Editing a minibinder against the glycine cleavage system transcriptional activator

Target, a LysR family regulator from Pseudomonadota: MRLPSLRNLQVFEAAARYQSFREAAQSLFLTHGAVTRQVKALEEEMGIKLFARVGRRVVLTQHGQRLQLAMSGALQLISDAVNELRQETRPSPGRLRVTVVPSFANRWLMARIADFHAHHPSITVELVVTIAALDLSEKQIPLGIRTGNGKWDGLAAEKLATETLFPVISSAGVEGYDDLPSCPNDMLRYPLLNPYDEWERWFKRTGVNPASALHGTTYEDSSLLLRAVEERKGIALGRNWLVSDAIRDGVLRRLPGPAIQARLDYYVVYPTSYPLSDIARAFITWLHAQTANEPAHDPN

Starting binder, 78 residues: MIEFTIIINPNGDIYVYIKKVPDEEDLLTAFKELYYMLKQLYRYYKRKGDKRRMRVTARRMKRIKRLIKEAEEEERRR

In silico complex, binder last:
């Protein structure tokens, strides 16, 4: 098979990983100009733009993102093989790759990941943040954190915690409103974000008929949803594991009414097609220990 | 769909890059998400009194904040 220059592909991968031609150059012991030339040569050989300019920065194009993903996997396979051979004579540091949805990364994991790193100081932790359900086997990613019902073909799945939903509001209220709702019926006066997710089920538990009041902006990701709440755009049903820190810190406030059990939970997932490494197992154990330290919430 | 990566190295250095940006409007969203994620890490180091890692994290946050301003400026020129 005929490939583009492997050296240029390696230079491209470093430039993509660092988001900086200068940092890539430093890591590869090349000049900034050499990195620029080799990336340009790769783009010309392929007939494809891999980077684009945004302001004063260079970012990946869609094609560049696809190529970077493939190169990261390929280089990781090579690195793993070399490290296994070297482990016969000396230990080497490991790398743990985890794909994670933005909401869990932003609201829970990032506050705690440094604790994992403190217990495993020789490990590089790489978090690939996306809502996309990446093929873990094809991407050579040992672990994922996803929302779902616990069933994914080809994956083992372990629930991280029992999850509940309850309405939350910014502690500063909602833009354009002078007071806070005092009961479930009052909430109908406010924008109810993601109106057709779980709001009907929640109101059913209260005995209030939401009628046509269920309208408002819809967000695909809980991180964006909860940021909109913090920006005073409306009320949302918050997942307790994603809002606990914000409520403790006084940024968000829980509103009156019941908690209901979530239909979708957070899971750690991993392929069944090959064994987990020791560090991947340690991370899963650490995740469960961390989620066990959070207060359990019983909807009843 | 936006895809980005955060790397935490053994020495505590933090590297961030964006792997997938469907359009330029999504780039601003990605920078804001990265800023909030770094803010959570900064809060952890502040609680632990880890001044060195606080400083490293704060430098990354400052860089991302500049990128947010540049992206907002570029959008207004349109």

The site centres on a target strand, Thr124 to Thr130, and the neighbouring helical surface around Asn106, Met110 and Ala114. The binder's first strand pairs with that strand through backbone hydrogen bonds, while its first helix rests on the helical surface. All structures and outcomes here are computed; no binding was measured. Each design is made from, and compared with, the best so far, called the incumbent.

1. Would I8M with L41F make the binder better? Prediction: Probably not; it looks unchanged. In the binder's first strand, Met8 keeps the contacts of Ile8 with target Ile113 and Val125 but loses His117. In its first helix, Phe41 rests on target Met110 as leucine did. The larger hydrophobic pair seems tolerated, but the starting binder remains the incumbent.

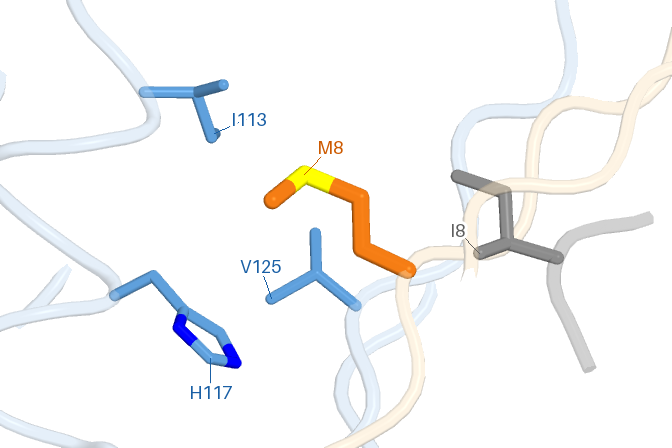
I8M near target Ile113, His117 and Val125, with the old binder overlaid on the new pose, the old side chain gray, the new one orange and target residues blue. In every panel, a dashed line is a polar contact in that particular model; the description keeps to bonds found in a majority of the models.

2. Is binding lower or higher after F4Y with I6L? Prediction: Much lower. Binder Tyr4 keeps phenylalanine's contacts with target Val129, while the side chain at binder position 6 moves from target Met110 to Leu127 and Val129. The pose shifts, and the first helix loses some packing. Either strand edit could be responsible.

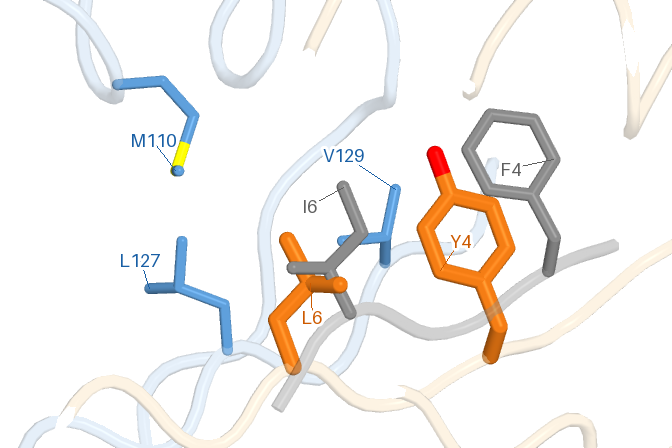
F4Y and I6L beside target Met110, Leu127 and Val129.

3. What's the verdict on I18A with E70F? Prediction: Unfavourable, with far weaker binding expected. Phe70, in the binder's second helix, gains contact with target Gln65, but the pose shifts and first-helix contacts are lost. Binder position 18, in the second strand, has no lasting target contact either way; shrinking it may undermine the binder's own fold.

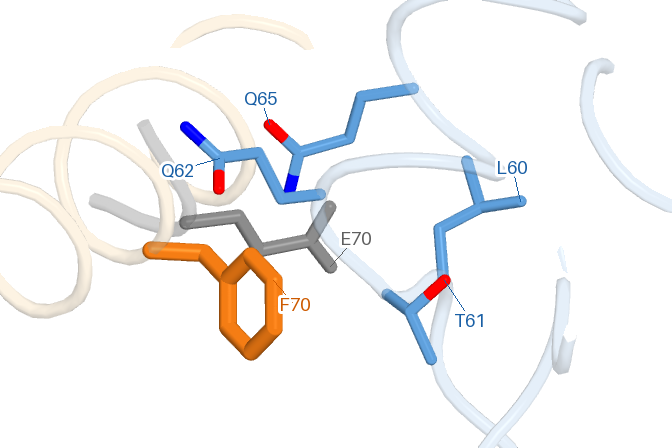
E70F among target Leu60, Thr61, Gln62 and Gln65.

4. Would N9R with K19N make the binder better? Prediction: Probably, yes. Binder Asn9 hydrogen-bonds to target His117 and Thr124, whereas Arg9, in a shifted pose, only brushes these and target Asn83 and Ile123. Binder position 19, in the second strand, stays off the interface. The contacts do not explain the gain. Both edits enter the new incumbent.

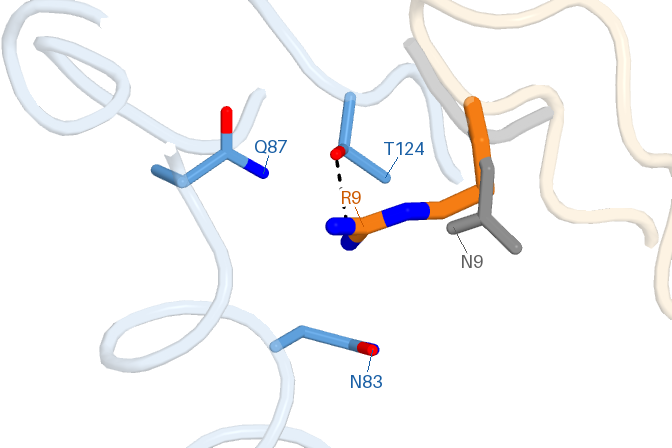
N9R near target Asn83, Gln87 and Thr124, with the old binder overlaid on the new pose.

5. Is binding lower or higher after F31Y with L41R? Prediction: Much lower. Both edits lie in the binder's first helix, where position 31 has no steady partner. Binder Arg41 hydrogen-bonds to the backbone of target Met110 instead of packing against that residue, and binder Met37 and Gln40 lose hold of it too. A charge probably suits this hydrophobic patch poorly.

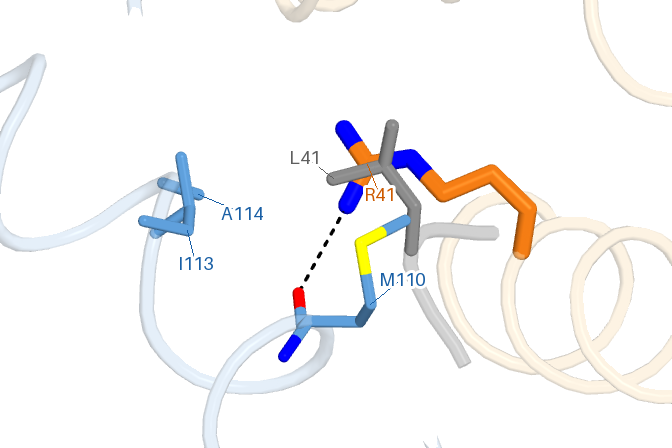
L41R beside target Met110, Ile113 and Ala114.

6. What's the verdict on R9A with E33K? Prediction: Unfavourable, with weaker binding expected. Binder Ala9 merely grazes target His117. In the first helix, binder Lys33 turns a like-charge approach to target Asp221 into a salt bridge and touches Leu224, but forfeits glutamate's bonds to target Asn106 and Arg227. The cost could come from that trade or from removing binder Arg9.

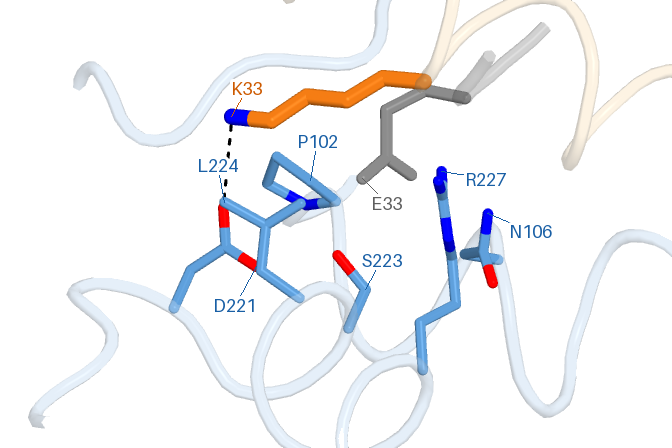
E33K among target Asn106, Asp221, Leu224 and Arg227.

7. Would I6L with E33Q make the binder better? Prediction: Probably, yes. Binder Leu6 preserves isoleucine's packing against target Met110 and backbone bond to Leu127. Binder Gln33 gives up the bonds to target Asn106 and Arg227 and settles against Pro102. Being neutral, it may relieve repulsion from target Asp221, although neither edit is tested alone. Both are carried into the new incumbent.

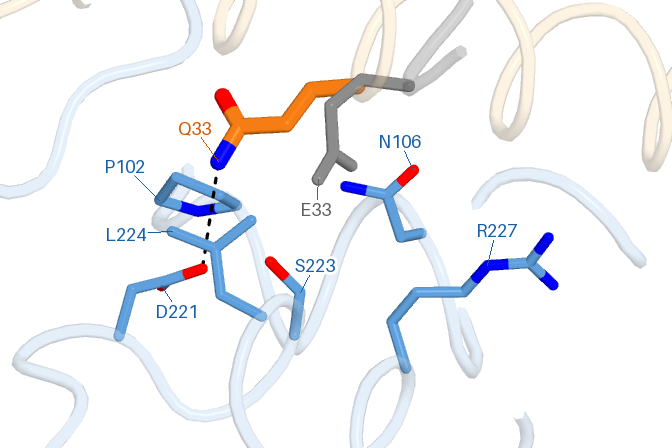
E33Q among target Pro102, Asn106, Asp221 and Arg227.

8. Is binding lower or higher after F4Y with I7V? Prediction: Much lower. Binder Tyr4 stays on target Val129 and adds a hydrogen bond to Asn106, while binder Val7 touches target Glu126 as isoleucine did. Yet the pose shifts, and binder Met1, Ile2 and Thr5 lose contacts. Accommodating the hydroxyl may disturb the strand pairing.

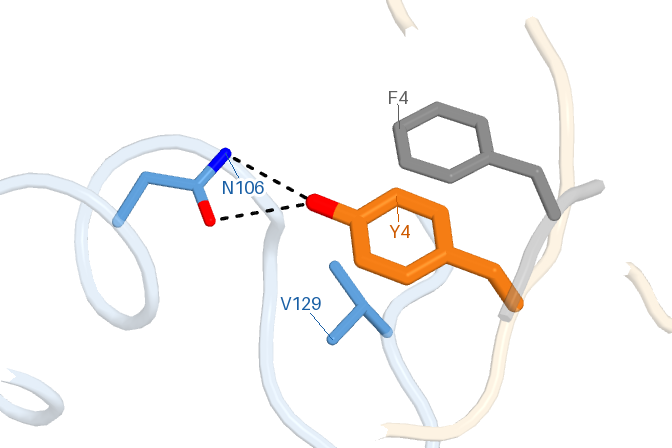
F4Y near target Asn106 and Val129, with the old binder overlaid on the new pose.

9. What's the verdict on F4Y with K32E? Prediction: Unfavourable, with far weaker modelled binding. Unlike lysine, Glu32 in the binder's first helix forms a salt bridge with target Arg227, and binder Tyr4 holds target Val129. However, the pose moves, breaking the incumbent's salt bridge from binder Arg9 to target Asp80 and its hydrogen bond from binder Tyr15 to target Gln76.

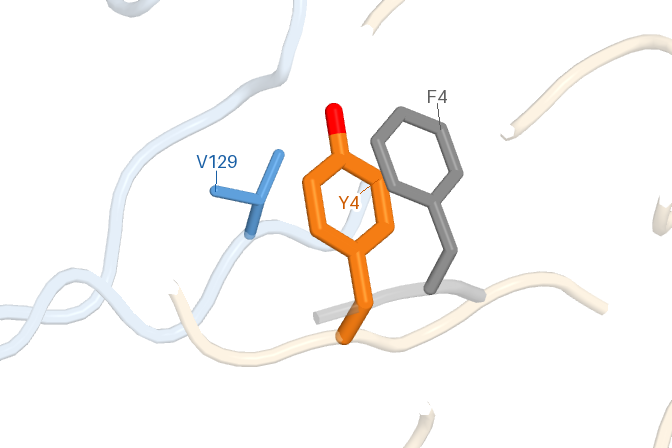
F4Y beside target Val129.

10. Would F4Y with K62R make the binder better? Prediction: Probably not; it looks far worse. Position 62, in the binder's second helix, has no stable target contact before or after. Binder Tyr4 again hydrogen-bonds to target Asn106, but the pose shifts and binder Ile2 loses its backbone bond to target Thr130.

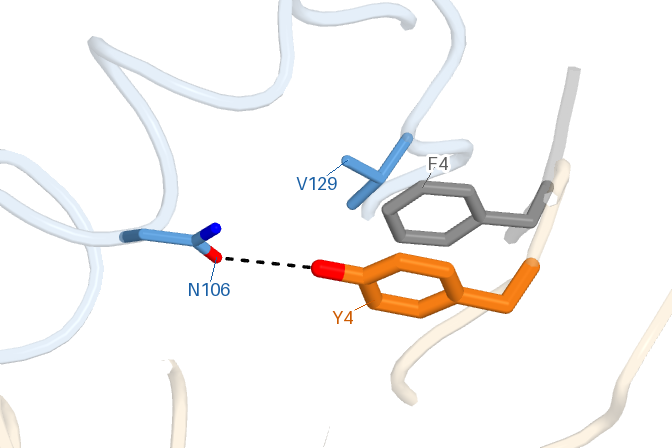
F4Y with target Asn106 and Val129.

11. Is binding lower or higher after F4Y with K69E? Prediction: Much lower. Binder position 69, in the second helix, stays off the interface. Binder Tyr4 retains target Val129, but strand contacts with target Glu126 and Thr130 loosen. Every design containing F4Y shifts and fares far worse, whatever accompanies it, suggesting that this hydrophobic spot cannot comfortably house a hydroxyl.

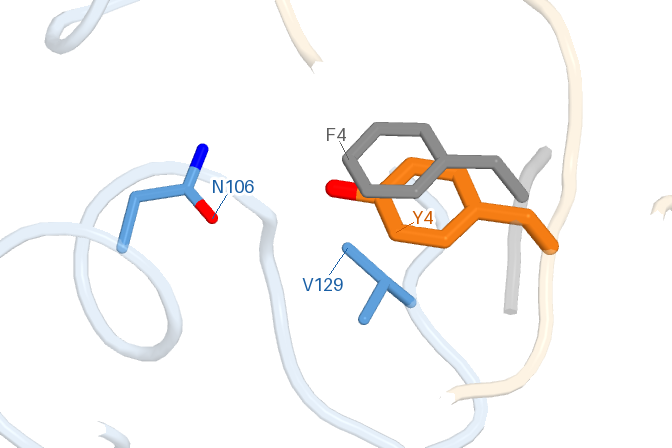
F4Y next to target Val129.

12. What's the verdict on E3L with E24Q? Prediction: Unfavourable, with far weaker binding expected. Binder Glu3 lies against target Val128 and Thr130, whereas Leu3 packs and backbone-bonds with target Val129, the incumbent's partner for binder Phe4. This suggests that the strand slips out of register. In the first helix, binder Gln24 loses glutamate's faint contact with target Gln62 and Arg66, which may also matter.

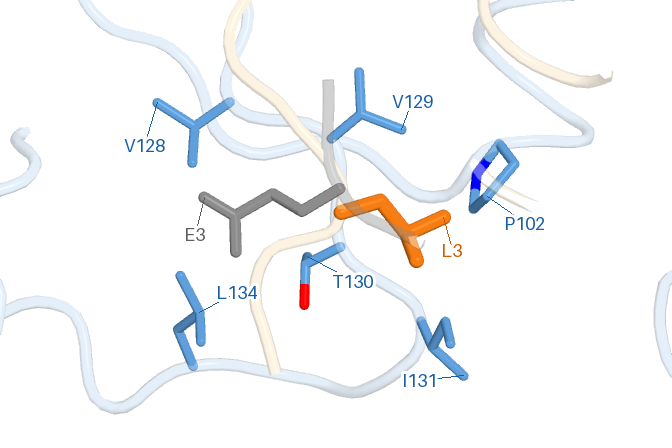
E3L alongside target Val128, Val129 and Thr130.

13. Would Y17W with Y44R make the binder better? Prediction: Probably not; it looks worse. Tyr17, in the binder's second strand, fits against target Gly73 and Leu77, a contact the bulkier tryptophan loses. Tyr44, in its first helix, covers target Ala114 and Asp115, which arginine only skims. Either loss of aromatic packing could account for the decline.

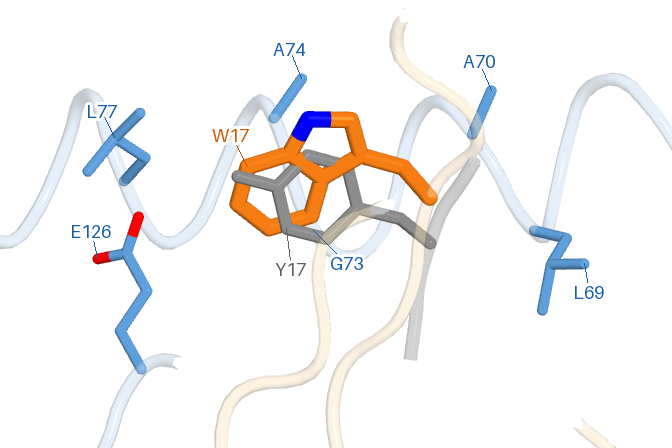
Y17W near target Leu69, Gly73 and Leu77.

14. Is binding lower or higher after F4L with R9K? Prediction: Neither; essentially the same. Binder Leu4 keeps the backbone bond to target Val129 without phenylalanine's packing. Binder Lys9 loses the salt bridge to target Asp80 and sits near the positive target Arg95. The contacts do not explain why this costs so little. The incumbent stays.

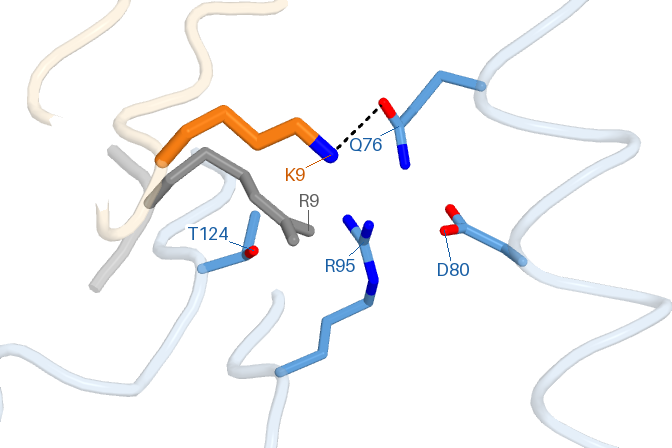
R9K among target Gln76, Asp80, Arg95 and Thr124.

15. What's the verdict on T5I with E24A? Prediction: Unfavourable, with far weaker computed binding. Ile5, in the binder's first strand, keeps threonine's contact with target Glu126 and adds Val128. Binder Ala24 loses only a light touch on target Gln62 and Arg66. These changes hardly explain the drop, though design 12 also removes binder Glu24, hinting that its charge matters.

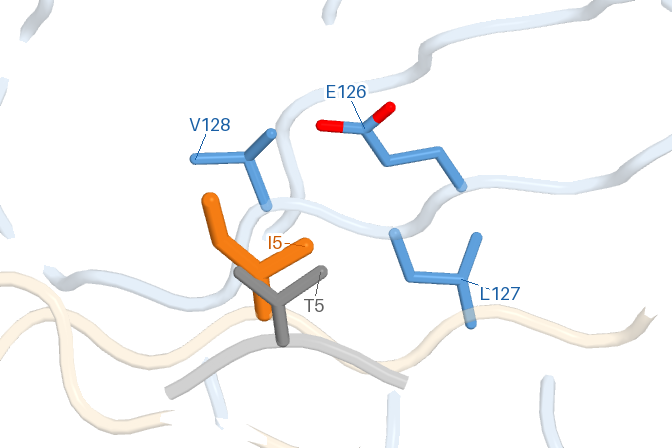
T5I alongside target Glu126, Leu127 and Val128.

The best overall is design 7, which carries I6L, N9R, K19N and E33Q. It is predicted to be far better than the start, with a confidently modelled interface.

Final binder: MIEFTLIIRPNGDIYVYINKVPDEEDLLTAFKQLYYMLKQLYRYYKRKGDKRRMRVTARRMKRIKRLIKEAEEEERRR

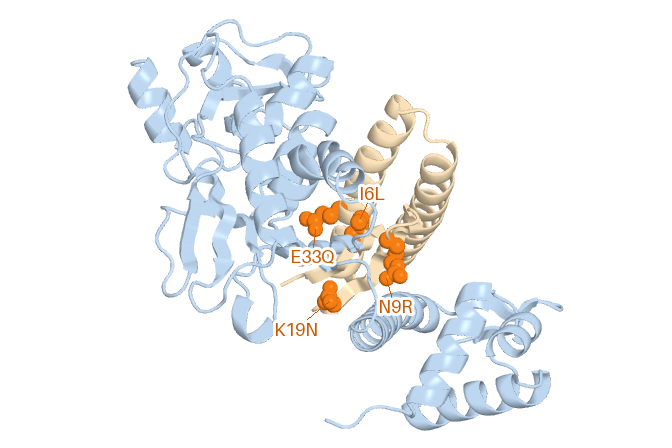
The final complex, with the target pale blue, the binder pale orange and side chains that differ from the start as orange spheres.

The predictions favour a binder strand held in register, with positions 4, 6 and 8 backbone-bonded to target Val129, Leu127 and Val125. Hydrophobic side chains suit all three: Phe4, Leu6 and Ile8 in the best binder, with Leu4 and Met8 apparently tolerated. In the first helix, they favour nonpolar binder Met37 and Leu41 over target Met110, binder Tyr44 over target Ala114, and neutral binder Gln33 by target Pro102. At the edge, binder Tyr15 and Tyr17 meet the target helix around Gln76, and binder Arg9 reaches target Asp80, though that salt bridge seems dispensable.

The clearest thing to avoid is tyrosine at binder position 4. Less certainly, since edits come in pairs, the predictions disfavour binder Leu3, Trp17, Lys33, Arg41 and Arg44, and the loss of binder Ile18 or Glu24. An added hydrogen bond or salt bridge does not appear to compensate for disturbed strand pairing or lost hydrophobic packing.